Researcher: The target is a DUF4065 domain-containing protein from Desulfurococcales, possibly just one domain of it: MIGLEKIIEYILSETGCIHPFKLSRIIALAELEYYEEYGERLTNAEYKGFDKVFYIEGVKELFENNKCFNRREGDPEKGIKGCVEYTCQKPVIPEKYRQFIDKAIAQAKNLRDEELNELVFRNSLFNKFLQSM

The starting design is an 81-residue minibinder: GKSLKEKFEELAEEDPEEAEEVLEDLIDLLISLIDDYKPEDVKGFGEFFNKDNAYYDIDDLIEELYEMREYLKEVKRRRRR

How does it sit?

Modeller: Every structure and outcome here is computed, with no affinity measured. The binder engages mainly through helices 2 and 4. From helix 2, I27 and I31 rest on the target's F50–V53 stretch, while D35 lies by target R112–E114. Helix 4 covers target F21, F50 and Y55, and the binder's own Y55 and Y56 reach the region around target R71–G82.

Researcher: What does I27T do in helix 2?

Modeller: It is predicted to bind better and becomes the reference, the design to beat. Isoleucine lay against target F50 and K52; threonine touches V53 instead, and binder L23 reaches F50. A smaller, more polar side chain may suit this partly charged edge.

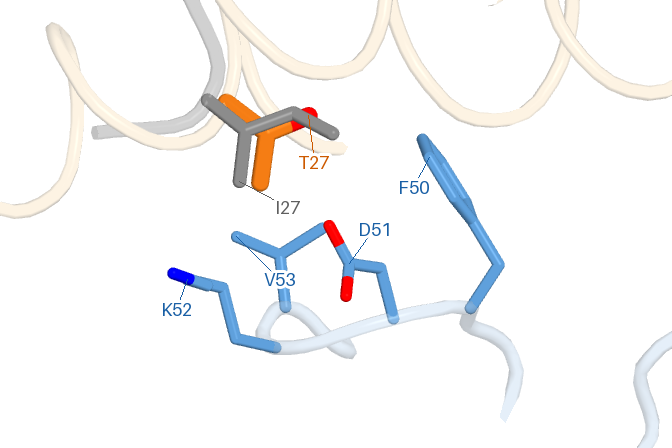
Close-up of I27T with target F50, D51, K52 and V53; in close-ups the old side chain is gray, the new one orange and the target blue. Dashes in these pictures mark polar contacts in a single prediction; the description keeps to bonds found in a majority of the models.

Researcher: And Y66L, in helix 4?

Modeller: It ranks about the same, so the reference stands. Tyrosine covered target K48, G49 and Y55. Leucine keeps the first two and trades Y55 for F50 and M133, suggesting that a sizeable aliphatic group can substitute for the ring.

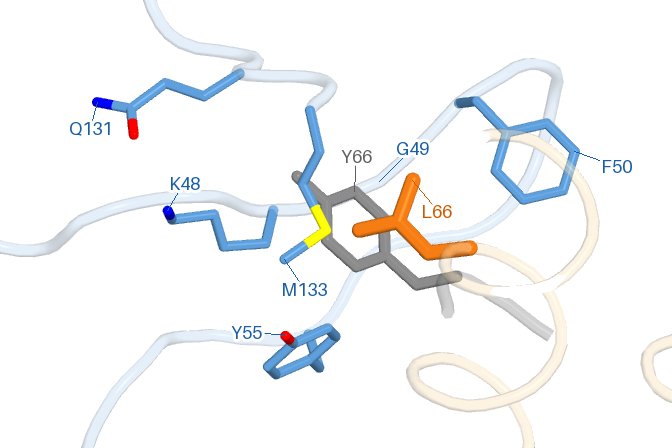
Y66L beside target K48, G49, F50, Y55, Q131 and M133.

Researcher: What about R69L, a turn further along?

Modeller: Predicted affinity is lower, and we keep arginine. Both side chains touch target F50, so the local contacts don't explain it. Arginine's reach or charge may matter near the acidic target D51.

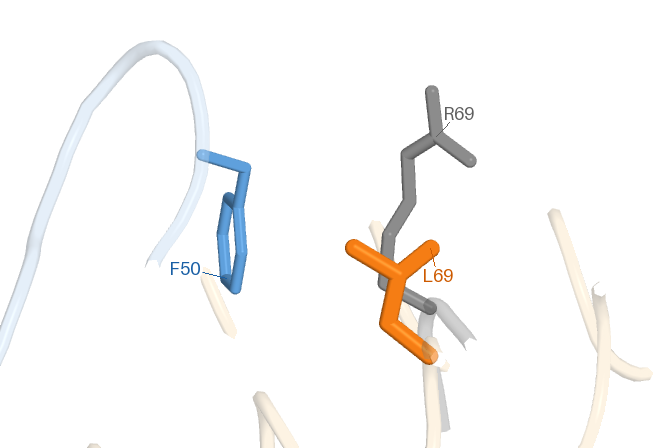
R69L with target F50.

Researcher: How does E63L+K73I fare, both in helix 4?

Modeller: It is a large predicted loss. Leucine leans on target Y55 just as glutamate did, and binder position 73 has no lasting contact either way. The contacts offer no explanation, and neither replacement can be blamed separately.

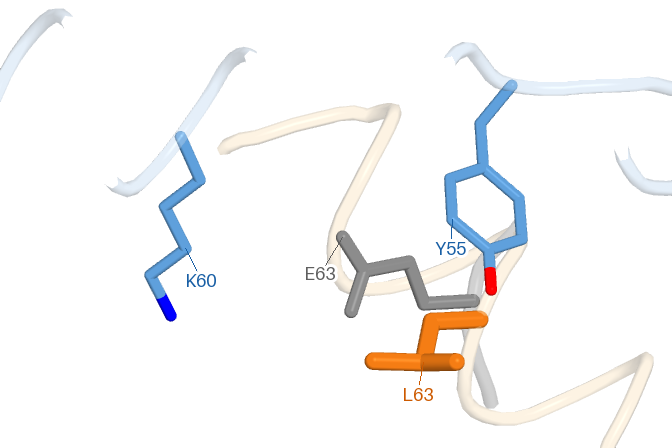
E63L beside target Y55 and K60.

Researcher: What happens with Y66S?

Modeller: This mutant ranks lower. Serine touches only target M133, giving up tyrosine's contacts with K48, G49 and Y55. Since leucine was tolerated, the likely problem is lost nonpolar bulk rather than lost aromaticity.

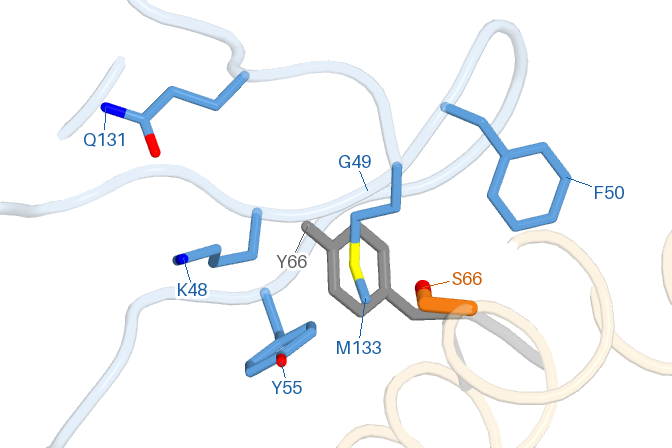
Y66S with target K48, G49, F50, Y55, Q131 and M133.

Researcher: And D35Q, at the end of helix 2?

Modeller: That is a predicted gain, and the reference now carries I27T+D35Q. Aspartate had a salt bridge to target R112 and hydrogen bonds to the backbone of D113 and E114, but sat close to their negative charges. Glutamine simply rests against E114. Relieving that repulsion plausibly outweighs the lost bonds. The pose also adjusts: binder L30 meets target F50 and Y37 meets I80, while binder D28 loses its salt bridge to K52.

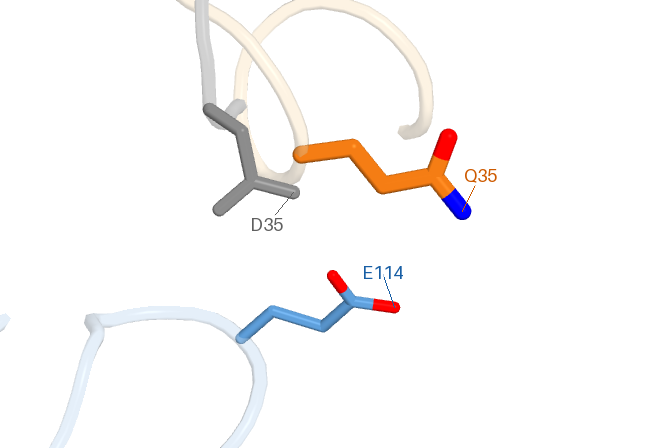
D35Q near target E114, with the old binder superimposed on the new pose.

Researcher: What comes of P39H+Y66S, in helices 3 and 4?

Modeller: It is predicted to bind far worse. In the reference, P39 sits against target P76 and E77, and Y66 spans K48, G49, F50, Y55 and M133. The mutant has no reliable modelled placement, so its contacts can't be read. Y66S was already unfavorable in an earlier background, and histidine's share is unknown.

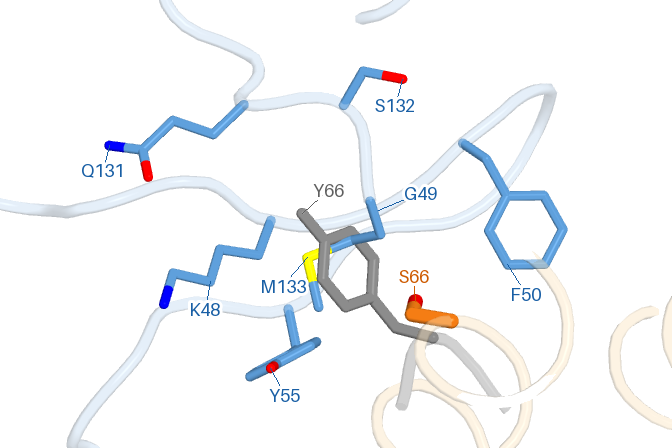
The Y66S replacement with target K48, G49, F50, Y55 and Q131–M133.

Researcher: What about Y55W, in the binder's loop?

Modeller: It ranks far lower. Tyrosine nestled against target H19, R71 and G82. Tryptophan touches K81 instead, with a hydrogen bond from its backbone to H19, and binder Y37 comes away from target P76 and I80. In this background, the larger ring seems to displace neighboring packing.

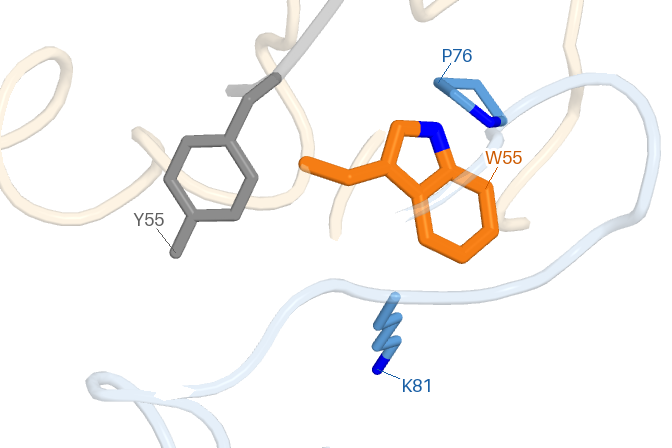
Y55W near target P76 and K81, with the old binder overlaid on the new pose.

Researcher: And Y55Q at that same binder position?

Modeller: Predicted affinity is much lower. Glutamine only grazes target E73, G74 and G82, and binder I58 loses its backbone hydrogen bond to target H19. A flexible polar chain probably can't supply the broad packing face of a ring.

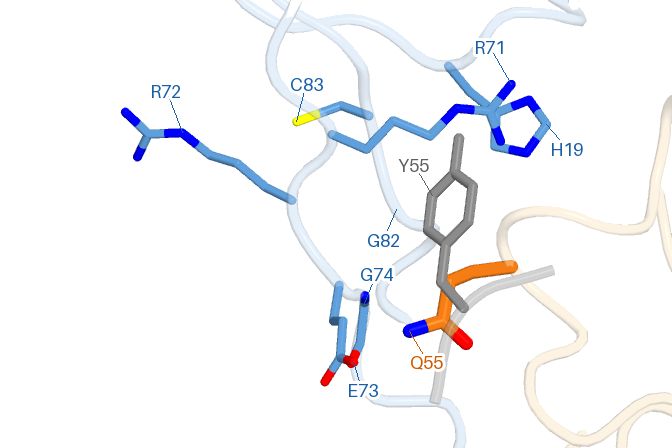
Y55Q among target H19, R71–G74, G82 and C83.

Researcher: How does Q35K+P39I do?

Modeller: It is predicted to bind worse. Lysine only brushes target R112 and E114, with no salt bridge, whereas glutamine packed against E114. Isoleucine keeps proline's contacts with target P76 and E77, but binder I58 loses its hold on H19 and K81. This pair alone can't show which replacement is responsible.

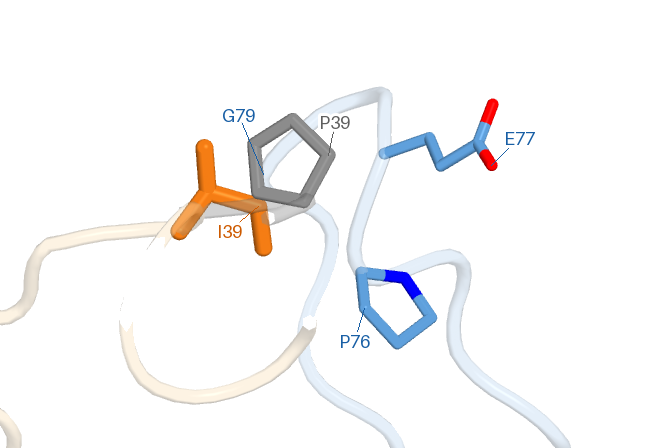
P39I beside target P76, E77 and G79.

Researcher: What does E63R do in helix 4?

Modeller: There is no clear predicted change, so glutamate stays. Both residues lie against target Y55. Glutamate is near the like charges of target E57 and E61, while arginine touches the positive K60, so one repulsion may just replace another.

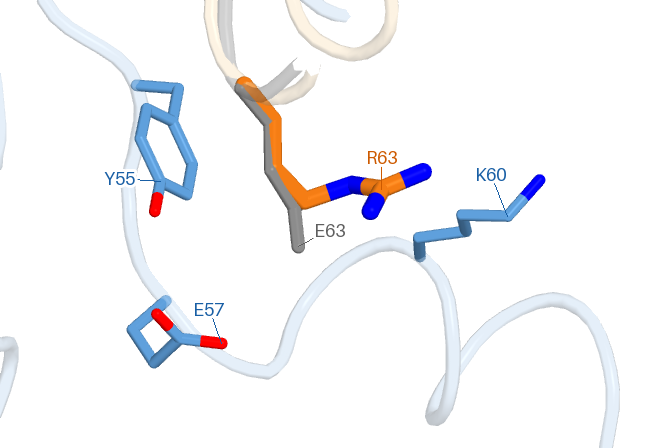
E63R with target Y55, E57 and K60.

Researcher: And P39I by itself?

Modeller: The predicted loss is large. Isoleucine still touches target P76 and E77, yet contacts vanish elsewhere: binder L30 with F50, Q35 with E114 and D57 with P20. Proline's rigid backbone may set the start of helix 3 and thereby the wider pose. Why the mutant that also had Q35K suffers less is unclear.

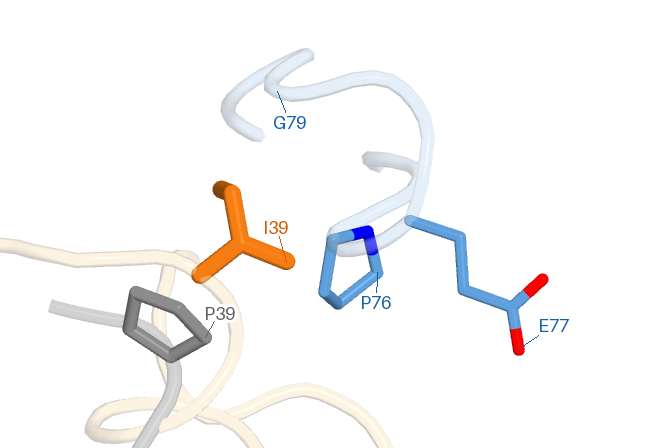
P39I near target P76, E77 and G79, with the old binder laid over the new pose.

Researcher: What about Y66W+R69Y in helix 4?

Modeller: It ranks much lower. Tryptophan keeps tyrosine's partners and adds hydrogen bonds to the backbone of target G49 and Q131. Tyrosine at 69 keeps F50 but loses arginine's contact with M133 and its salt bridge to D51. That fits the earlier predicted loss with R69L, though the replacements aren't separated here. Added hydrogen bonds don't guarantee a predicted gain.

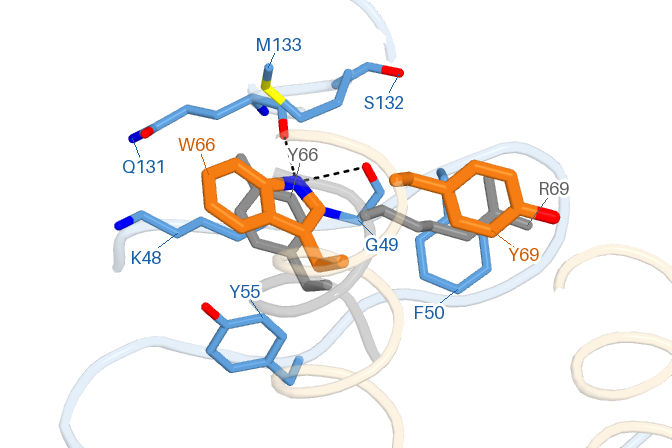
Y66W+R69Y with target K48, G49, F50, Y55 and Q131–M133.

Researcher: What happens with A54K, in the binder's loop?

Modeller: Predicted affinity is essentially unchanged, and alanine stays. It had no persistent contact, while lysine reaches target E73 without forming a salt bridge. Such a peripheral touch probably adds little.

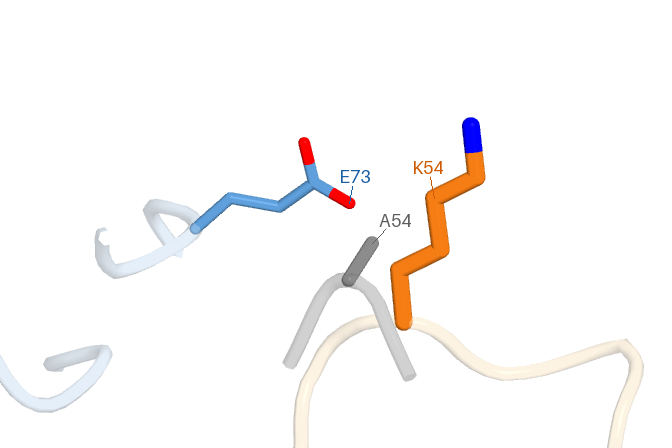
A54K with target E73.

Researcher: And I31H+D60E, in helices 2 and 4?

Modeller: The pair is predicted to bind better and joins I27T+D35Q in the reference. Isoleucine was only skimming target V53; histidine hydrogen-bonds to both the side chain and backbone of target D51, as binder R69 gives up its salt bridge there. Glutamate at 60 keeps aspartate's packing on target K60 and salt bridge to R71. A polar partner for D51 is an appealing explanation, but neither replacement appears alone, so the credit belongs to the pair.

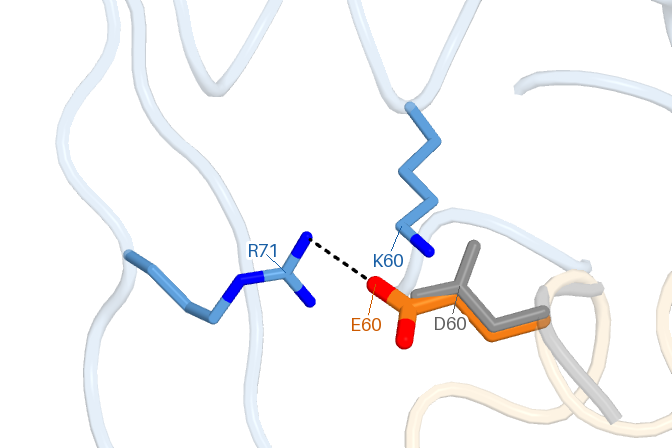
D60E with target K60 and R71.

Researcher: How does Y56D fare in the loop?

Modeller: It ranks level with the reference and isn't kept. Tyrosine made only glancing contact with target H19, while aspartate hydrogen-bonds to the backbone of G74. This ring appears dispensable in the current pose.

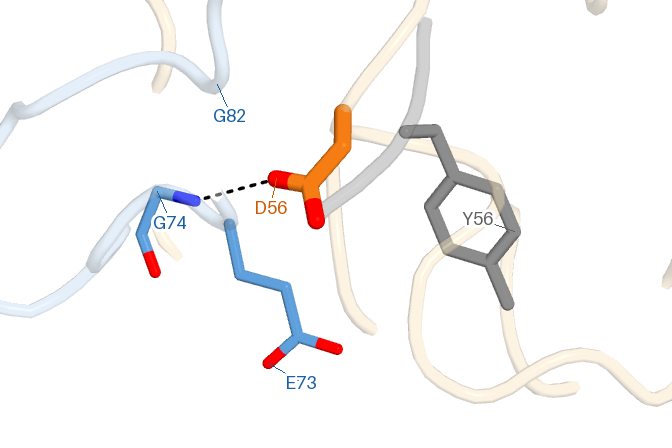
Y56D beside target E73, G74 and G82.

Researcher: What about binder Y55W on this reference?

Modeller: It is predicted to bind about equally, so tyrosine stays. Tyrosine now lies against target E73, G74, P76 and G82, while tryptophan packs against R71 and G82. The same replacement was a large predicted loss before I31H+D60E, which suggests that room for the bigger ring depends on how the loop is seated.

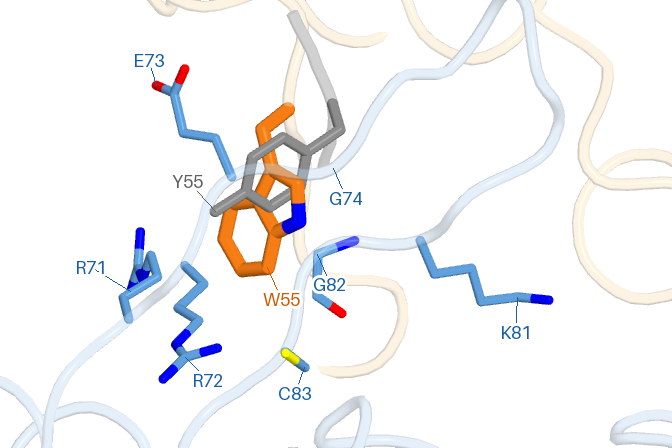
Y55W among target R71–G74 and K81–C83.

Researcher: Which design comes out best overall?

Modeller: The one with I27T+I31H+D35Q+D60E. It is predicted to bind far better than the start, with a confidently modelled interface: GKSLKEKFEELAEEDPEEAEEVLEDLTDLLHSLIQDYKPEDVKGFGEFFNKDNAYYDIDELIEELYEMREYLKEVKRRRRR

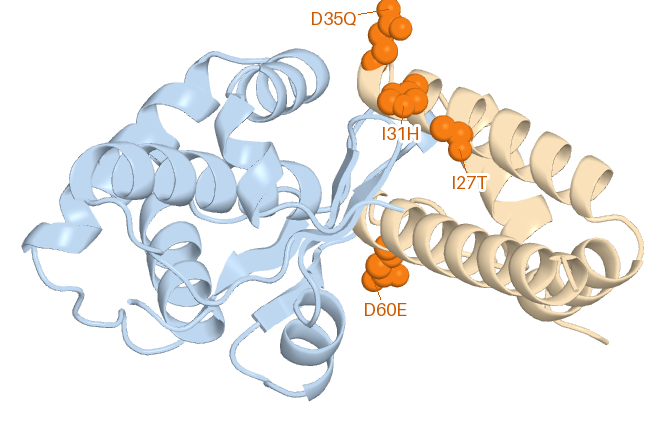
The whole final complex, with the target pale blue, the binder pale orange and side chains that differ from the start as orange spheres.

Researcher: So what does this target want from a binder?

Modeller: The predictions favor a nonpolar center with carefully matched polar edges. Binder L30, I34, I58, I62 and L65 cover the patch formed by target F21, F50, V53, F54 and Y55, though none of them was varied. Beside them, position 66 needs bulk, with tyrosine or leucine serving, and 69 does best as arginine. Toward the target's E73–G82 segment, the predictions favor proline at 39 and an aromatic ring at 55, where tyrosine is the safer choice.

At the edges, they favor threonine at 27, neutral glutamine at 35 beside target E114, and histidine at 31 facing D51 together with glutamate at 60 facing R71. Binder positions 54 and 56 tolerate the replacements tried, and 63 accepts either charge.

They argue against an acid at 35, serine at 66, glutamine at 55, isoleucine at 39, leucine at 69, and the pairs E63L+K73I and Y66W+R69Y. They also caution against judging a side chain by its own contacts, since it can keep every partner while the interface loosens elsewhere.